User: A methionine at the end of a helix stands out in the site on this target, a DinB-like domain-containing protein from Flavobacteriales.

The target sequence is: MTAELSYSFEVLGVTRNNVLNLLDELSYEQLIKVPEGFNNSILWNAVHNLTVQQLLCYRLSDLELSVDEKFIDPFKKGTTGKEVISEELIAEFKQVYITSIAQLREDYKMGLFKTFQEYTTSYNITLKSVEEVINFNNTHEGLHFGYMMALKKLVI

The starting binder is a nanobody: EVQLVESGGGLVQAGGSLRLSCAASGRTFNTLARGWFRQAPGKERTFVARINVGNSVAYYADSVKGRFTISRDNAKNTVYLQMNSLKPEDTAIYYCAAFVFYNVFRSEMYWGQGTQVTVSS

Modelled complex:
């Protein structure tokens, strides 16, 4: 694994820890609130980051996902997650959110990612490999973390 | 802390089958995945198969896909590798592995002592 990719994993780990700290500061009601003028909640944005990371890394590599589908379909672009959100889901998510990083790192090291379906994101960047996904994903998760920090001002 | 013990290795003719077992003991609660690797003489240890604890999804190296099946028995804390249609190139020491999570920056791979599989032509 290159030094550049190892750094990308470090950034991902730090970003997700910062998200977890934000989630831990808020009540259930604050986490699920959709403020006026917004389409989704703090919790949705956090789970959505896991959703997208899984789809971009595993689905585009023709692999089954490493996490339960309950964290995928309800949190894709254009969803709210309302039908599945619960205290129990949040508790499970917090664990999977960090263990999925360890799983991705190990999966990469053992050469699991063999093929990749080229994909142009809504960011208008074209991803051609899992290495490019891991790099780009930090930008995407950082964007959602910034969005969560703005939402926090509207729910506290 | 996780201890892994393999069994089921041996000598088999090409085209034959073997089933490897790996029993785990000790601290197993943070194990994310169980798997098998192998090391042929003079070669590096290479991935064979893995099963995720959380969703039971299995992954295989291309060289064994369709011939080997990984499975687990949670009650016995045991993982199996069913090896069918064995070839001489499958000859190796087979190591079971457990991937254990500690925190977002630290995970460890634990290994058994290995079991020899020899496939004669």
């Amino acid at each position: 694994m290159t030094a550049e990719l190892s750094y990308s994993f470090e950034v991902l780990g730090v970003t997700r820890n910062n998200v977890l700290n934000l989630l831990d500061e808020l009540s259930y009601e604050q986490l699920i609130k959709v403020p006026e003028g917004f389409n989704n909640s703090i919790l949705w944005n956090a789970v959505h980051n896991l959703t997208v990371q899984q789809l971009l890394c595993y689905r585009l590599s023709d692999l089954e996902l490493s996490v339960d589908e309950k964290f995928i379909d309800p949190f894709k672009k254009g969803t709210t997650g309302k039908e599945v959100i619960s205290e129990e889901l949040i508790a499970e998510f917090k664990q999977v959110y960090i263990t999925s990083i360890a799983q991705l790192r190990e999966d990469y090291k053992m050469g699991l990612f063999k093929t990749f379906q080229e994909y142009t994101t809504s960011y208008n960047i074209t991803l051609k490999s899992v290495e490019e996904v891991i790099n780009f994903n930090n930008t995407h998760e950082g964007l959602h973390f910034g969005y969560m920090m703005a939402l926090k001002k509207l729910v506290i | 802390e996780v201890q892994l013990v393999e069994s089921g290795g041996g000598l088999v003719q090409a085209g034959g089958s073997l089933r490897l077992s790996c029993a785990a003991s000790g601290r197993t609660f943070n194990t994310l995945a169980r798997g098998w690797f192998r090391q042929a003489p003079g070669k590096e240890r290479t991935f064979v198969a893995r099963i995720n604890v959380g969703n039971s999804v299995a992954y295989y190296a291309d060289s064994v896909k369709g011939r080997f099946t990984i499975s687990r028995d949670n009650a016995k804390n045991t993982v199996y590798l069913q090896m069918n249609s064995l070839k001489p190139e499958d000859t190796a020491i087979y190591y079971c592995a457990a991937f254990v999570f500690y925190n977002v920056f630290r995970s460890e791979m634990y290994w058994g002592q290995g079991t020899q599989v020899t496939v004669s032509s």

How do they meet?

Expert: Every structure and outcome here is a computed prediction, not a measurement. Numbering runs sequentially along each chain, without an antibody scheme.

That methionine, target Met110, lies against binder Phe47 and Arg50, and the arginine forms a salt bridge with target Asp107. In the binder's CDR2, Asn55, Val57 and Tyr59 follow the target loop from Leu63 to Ser66. In CDR3, Phe99 and Phe101 cover the target helix from Ile98 to Glu106, while Val104 and Phe105 reach another helix at Gly13.

User: What is the verdict on R50S/F99M/F101W: tighter, looser or the same?

Expert: Much looser, by prediction. Serine cannot keep the binder's salt bridge to target Asp107, and both rings beside target Ala102 are replaced. The variant has no reliable placement, so its contacts are unknown and no single mutation takes the blame.

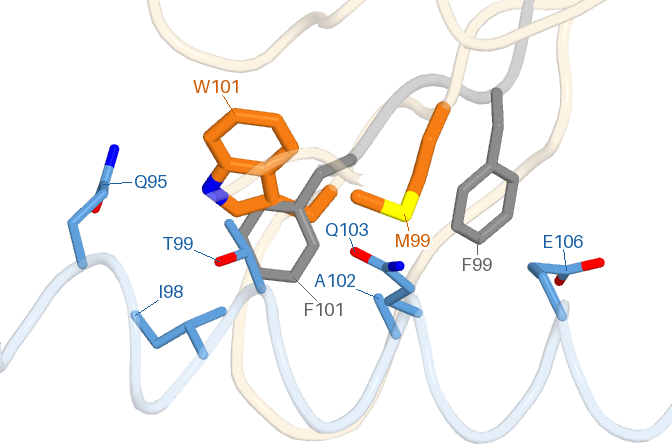
F101W and F99M near target Ile98, Thr99, Ala102 and Glu106, with old side chains gray, new ones orange and target residues blue. The close-ups each come from a single predicted structure, whose polar contacts are dashed; the description keeps to bonds found in a majority of the models.

User: Could F99Y/F105H/S107L give the binder a tighter hold?

Expert: No, the predicted hold is far looser. The binder's rings at target Glu106 and Val14 become more polar, and leucine adds bulk where serine grazes target Ala102 and Arg105. Any of these might disturb the fit, but no dependable structure emerges.

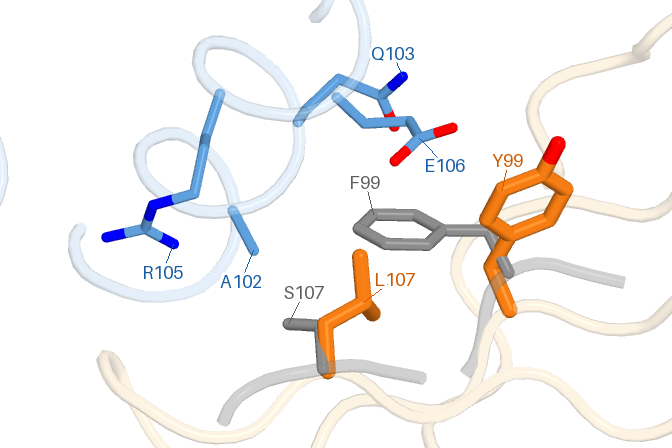
F99Y and S107L beside target Ala102, Gln103, Arg105 and Glu106.

User: Does A33T/F101Y improve complementarity?

Expert: No, modelled binding worsens greatly. Binder Thr33 only brushes target Gln103, as alanine does, and binder Tyr101 keeps phenylalanine's contacts with target Ile98, Thr99 and Ala102. These contacts do not explain the loss.

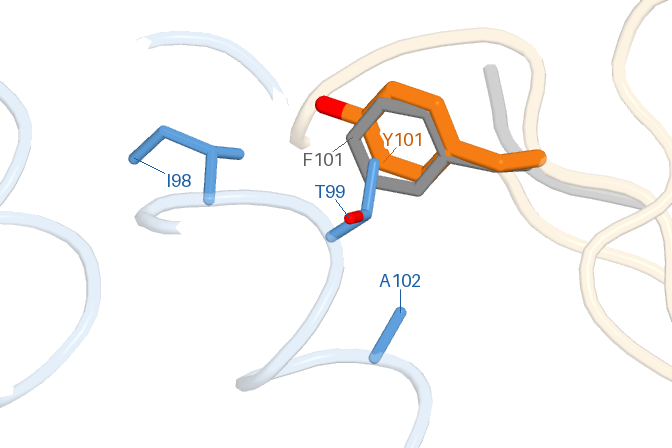
F101Y beside target Ile98, Thr99 and Ala102.

User: Is N55M/F99N/F101Q tighter, looser or the same?

Expert: Far looser in the prediction. Methionine lacks the amide with which binder Asn55 can hydrogen-bond to the target backbone at Leu65 and Ser66, while polar amides replace the rings around target Ala102. Both changes may cost something, though the new arrangement is uncertain.

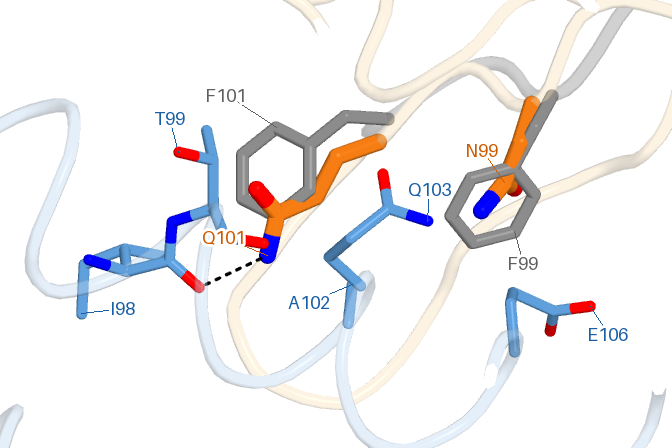
F101Q and F99N along target Ile98, Thr99, Ala102 and Glu106.

User: Could R50Y/N52L tighten the hold?

Expert: Yes, a tighter hold is predicted. Binder Tyr50 gives up the salt bridge to target Asp107 but stays against Met110. Binder Leu52 rests on target Ser66 and Gln103, which asparagine hardly reaches. Fuller packing may outweigh the lost charge pair. Both mutations enter the template, the design on which further variants are built.

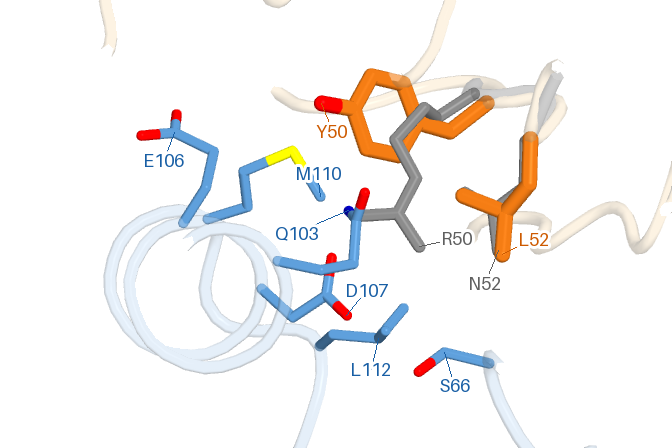
R50Y and N52L among target Ser66, Gln103, Asp107 and Met110.

User: Does Y50V/F99V/F101L make a better fit?

Expert: No, computed binding is much weaker. Smaller aliphatic side chains replace the binder's rings on target Met110 and the helix from Ile98 to Glu106. Too much packing surface may vanish at once, but there is no trustworthy pose to confirm it.

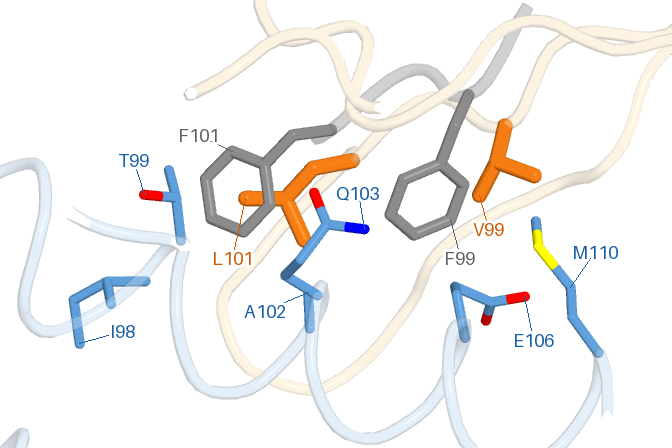
F101L and F99V near target Ile98, Ala102, Glu106 and Met110.

User: What is the verdict on F99L alone?

Expert: Tighter, as modelled. Binder Phe99 contacts target Ala102, Gln103 and Glu106, whereas leucine keeps just Glu106. Elsewhere, binder Val104 gains target Ile101 and binder Phe105 gains target Glu10, suggesting that the smaller residue lets CDR3 settle better. F99L joins the template.

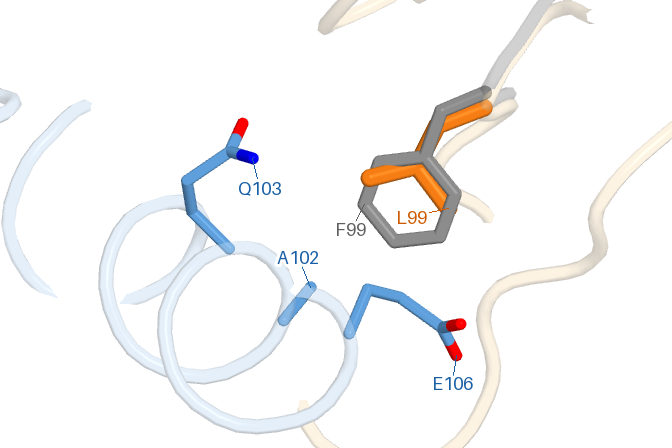
F99L beside target Ala102, Gln103 and Glu106.

User: Could L52N strengthen the grip?

Expert: No, the expected grip is looser. Restoring asparagine trades packing on target Ser66 and Gln103 for a hydrogen bond to the Ser66 backbone. Binder Asn55 loses its own bond there, and both it and binder Tyr59 gain bonds to the backbone of target Leu65. Leucine's packing seems worth more than this rearranged network.

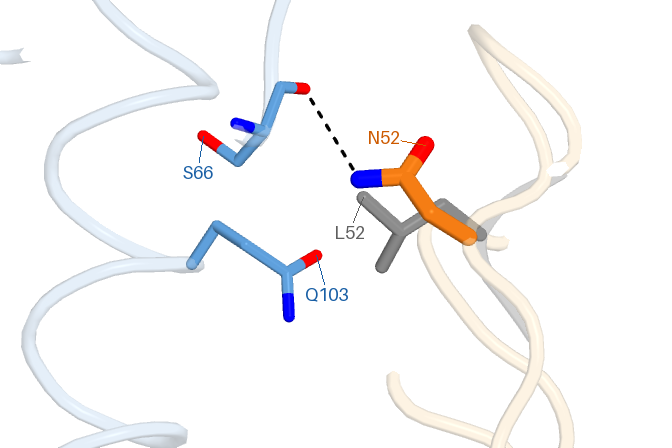
L52N beside target Ser66 and Gln103.

User: Does L32F improve the match between the surfaces?

Expert: No, predicted binding falls sharply. In CDR1, Leu32 sits on target Thr99, while phenylalanine lies on Ala102 and Gln103 instead. Binder Val104 gains target Asn17, but binder Tyr59 loses target Leu63. The larger ring may nudge the whole nanobody out of position.

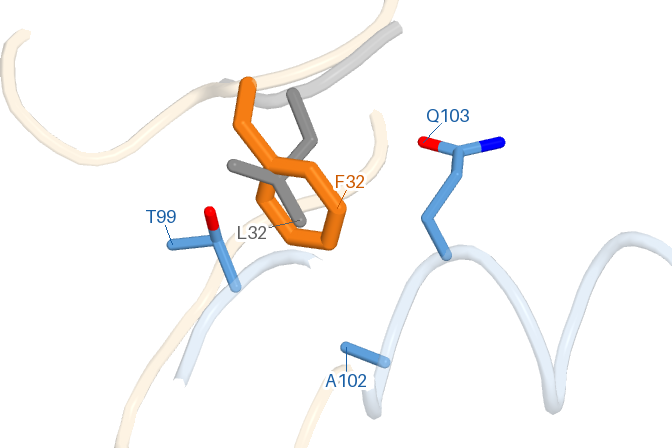
L32F near target Thr99, Ala102 and Gln103.

User: Tighter, looser or the same for F29S/A33S/V104T?

Expert: Tighter, the prediction says. Binder Ser33 hydrogen-bonds to target Gln103, which alanine only skims. Binder Thr104 stays on target Gly13 and exchanges valine's contacts with Ile98 and Ile101 for packing and a hydrogen bond with Asn17. Binder position 29 makes no lasting contact either way.

In CDR2, Tyr50 adds packing on target Asp107, and binder Tyr59 adds packing on target Glu64 and a bond to the Leu65 backbone. Pairing small hydroxyl side chains with target amides plausibly helps, although no mutation is isolated. All three enter the template.

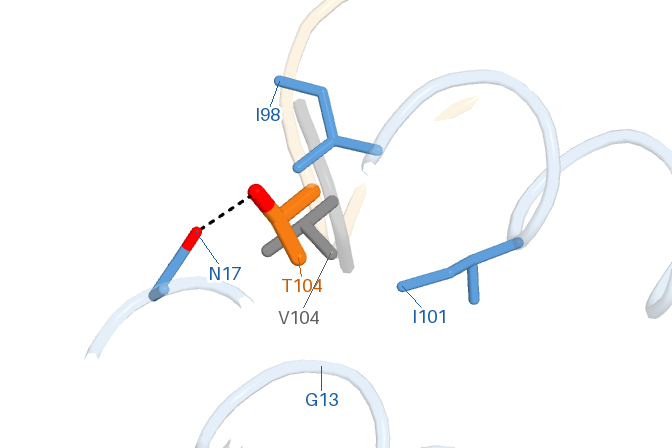
V104T among target Gly13, Asn17, Ile98 and Ile101.

User: Could Y59R/S107T hold the target more tightly?

Expert: No, the computed hold loosens. Binder Tyr59 bonds to the target backbone at Glu64, Leu65 and Ser66. Arginine keeps the Glu64 bond and touches target Tyr58 and Leu112, but drops the other bonds and the packing on Leu63 and Glu64. Binder Thr107 meets target Ala102 more fully than serine, while binder Met109 leaves target Glu106. Gains elsewhere, including binder Asp62 against target Lys114, apparently fail to compensate.

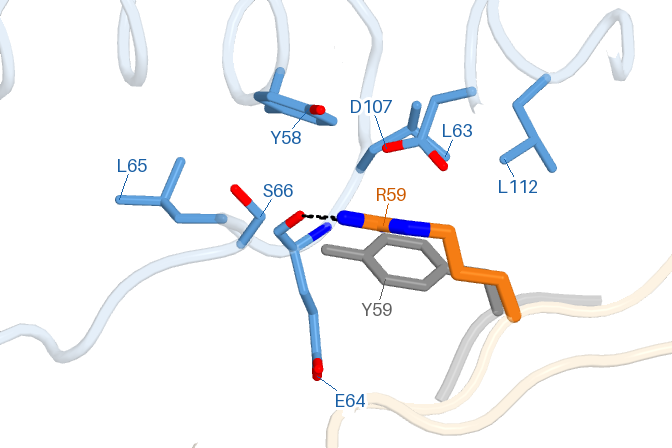
Y59R beside target Tyr58, Leu63, Glu64, Leu65, Ser66 and Leu112.

User: Does F105I improve complementarity?

Expert: No, binding is predicted to be far worse. Binder Phe105 covers target Glu10, Gly13 and Val14, whereas isoleucine finds no stable contact. Glycine leaves a shallow hollow on a helix, which a flat ring probably fills better than a shorter, branched chain. Binder Tyr59 also loses its bond to target Ser66.

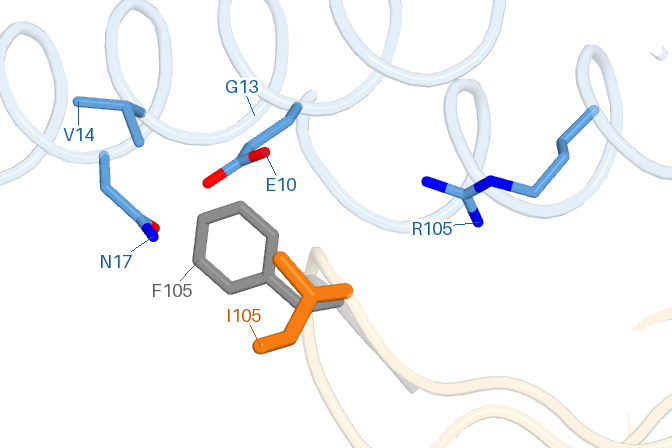
F105I near target Glu10, Gly13, Val14 and Asn17.

User: What is the verdict on Y50I/L52Y/F101L?

Expert: Much looser, as computed. Binder Ile50 keeps target Met110 but loses tyrosine's packing and hydrogen bonds with Gln103 and Asp107. Binder Tyr52 retains leucine's contacts and bonds to target Asp107, while binder Leu101 gives up target Ala102. Bonds from binder Tyr59 to target Leu65 and Ser66, and from binder Thr104 to target Asn17, also disappear. A new salt bridge from binder Asp62 to target Lys114 seems too little to offset such scattered losses.

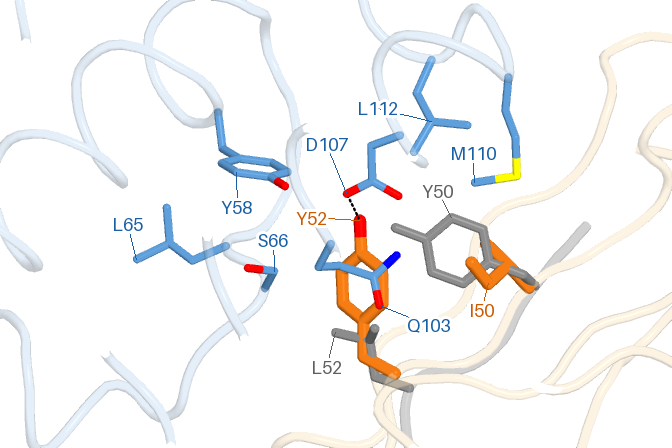
L52Y and Y50I among target Ser66, Gln103, Asp107 and Met110.

User: Could L32I give a tighter hold?

Expert: No, the modelled hold stays similar. Isoleucine rests on target Thr99 just as leucine does, consistent with their matching size and nonpolar character. Binder Tyr59 adds packing on target Ser66, and binder Thr104 on target Ile98, without clear benefit. The template keeps Leu32.

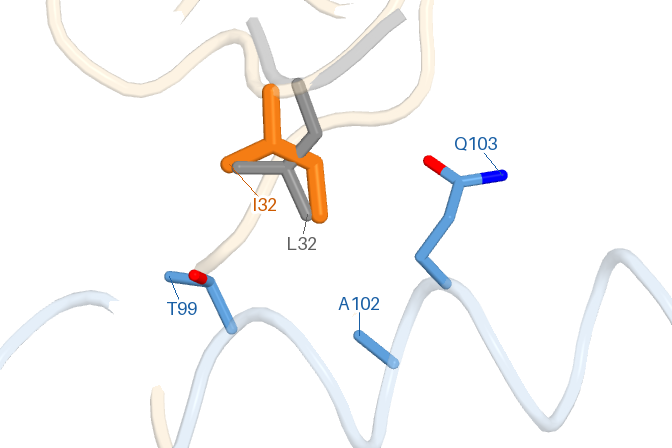
L32I near target Thr99, Ala102 and Gln103.

User: Does Y59P/T104H/S107I improve the fit?

Expert: No, expected binding drops steeply. Proline cannot reproduce tyrosine's hydrogen bonds to the target loop, histidine is bulkier than threonine beside target Gly13 and Asn17, and isoleucine enlarges a side chain near target Ala102. These remain possible causes, since the variant cannot be placed with confidence.

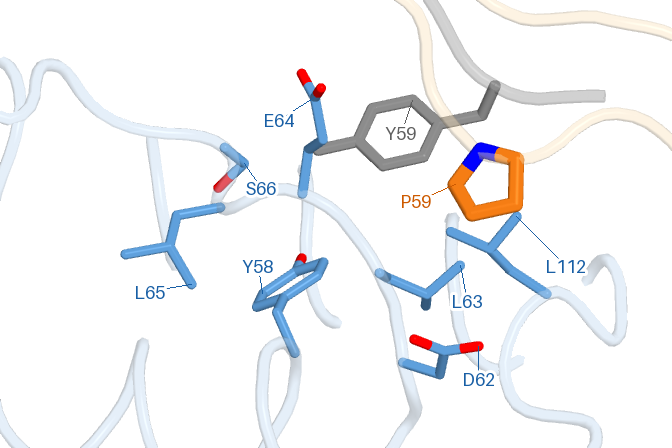
Y59P, laid onto the template's pose, beside target Leu63, Glu64, Leu65, Ser66 and Leu112.

User: Is L32S tighter, looser or the same?

Expert: Looser, by prediction. Serine still touches target Thr99, but binder Phe47, Tyr59 and Phe101 lose target Leu112, Leu63 and Ala102 respectively. Binder Leu99 and Thr104 pick up contacts, seemingly not enough. A medium nonpolar side chain at binder position 32 may seat the wider interface best.

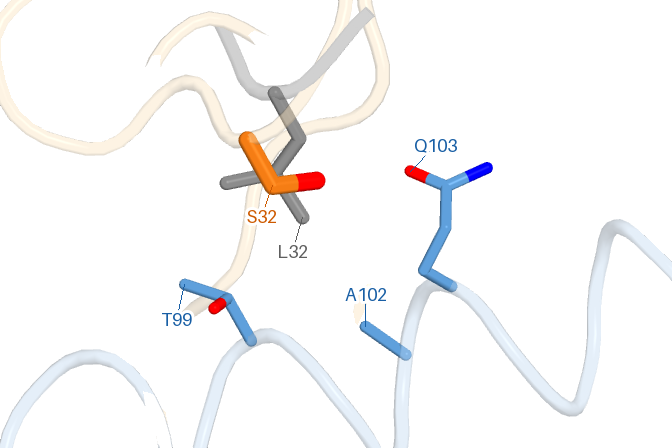
L32S near target Thr99, Ala102 and Gln103.

User: Could S33F tighten the grip?

Expert: No, a looser grip is predicted. Phenylalanine reaches target Met110 but forfeits serine's hydrogen bond to Gln103. Binder Tyr50 and Leu99 also stop packing on that glutamine, so the ring may disrupt the cluster around it.

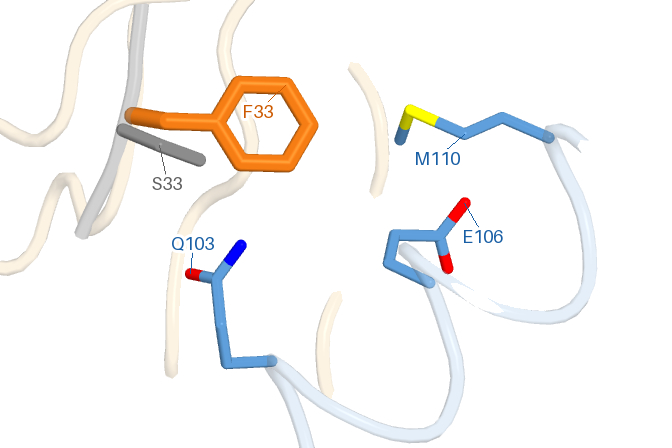
S33F beside target Gln103, Glu106 and Met110.

User: Does L52A/F105S/M109T improve complementarity?

Expert: No, computed binding worsens greatly. Binder Ala52 no longer reaches target Ser66 and Gln103, and binder Ser105 leaves target Glu10, Gly13 and Val14. Binder Thr109 replaces methionine's packing on target Glu106 with a hydrogen bond. Lost packing probably dominates, in line with L52N and F105I.

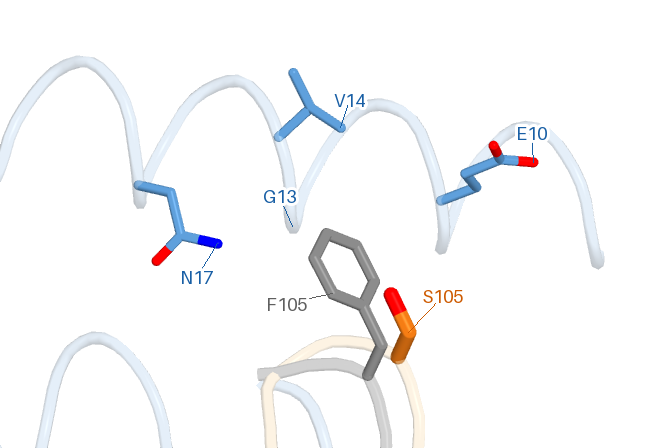
F105S near target Glu10, Gly13, Val14 and Asn17.

User: Which design is best overall?

Expert: The template carrying F29S/A33S/R50Y/N52L/F99L/V104T. Its predicted binding is far better than that of the starting nanobody, and its interface is modelled with confidence.

Its sequence is: EVQLVESGGGLVQAGGSLRLSCAASGRTSNTLSRGWFRQAPGKERTFVAYILVGNSVAYYADSVKGRFTISRDNAKNTVYLQMNSLKPEDTAIYYCAALVFYNTFRSEMYWGQGTQVTVSS

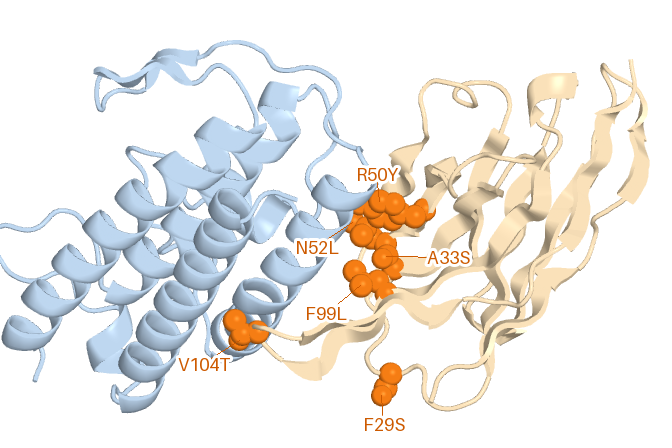
The final complex, with the target pale blue, the binder pale orange and side chains that differ from the start as orange spheres.

User: What does this target want from a binder?

Expert: The predictions favor close packing supported by uncharged hydrogen-bonding groups. Binder Phe37, Phe47 and Tyr50 gather around target Met110, with the tyrosine also bonding to Gln103 and Asp107. Binder Tyr59 secures the backbone of the target loop, and binder Phe105 supplies a flat ring over target Gly13. Binder Phe101 covers target Ile98, Thr99 and Ala102, though its replacements all come with other mutations, leaving its own importance less certain.

Medium aliphatic side chains are favored at binder positions 52 and 99, both leucine, and at 32, leucine or isoleucine. Small hydroxyl residues at binder positions 33 and 104 appear to suit target Gln103 and Asn17. The predictions argue against phenylalanine at binder position 32 or 33, serine at 32, asparagine at 52, removing the ring at 105, and combinations that replace Tyr59 or several aromatic contacts at once.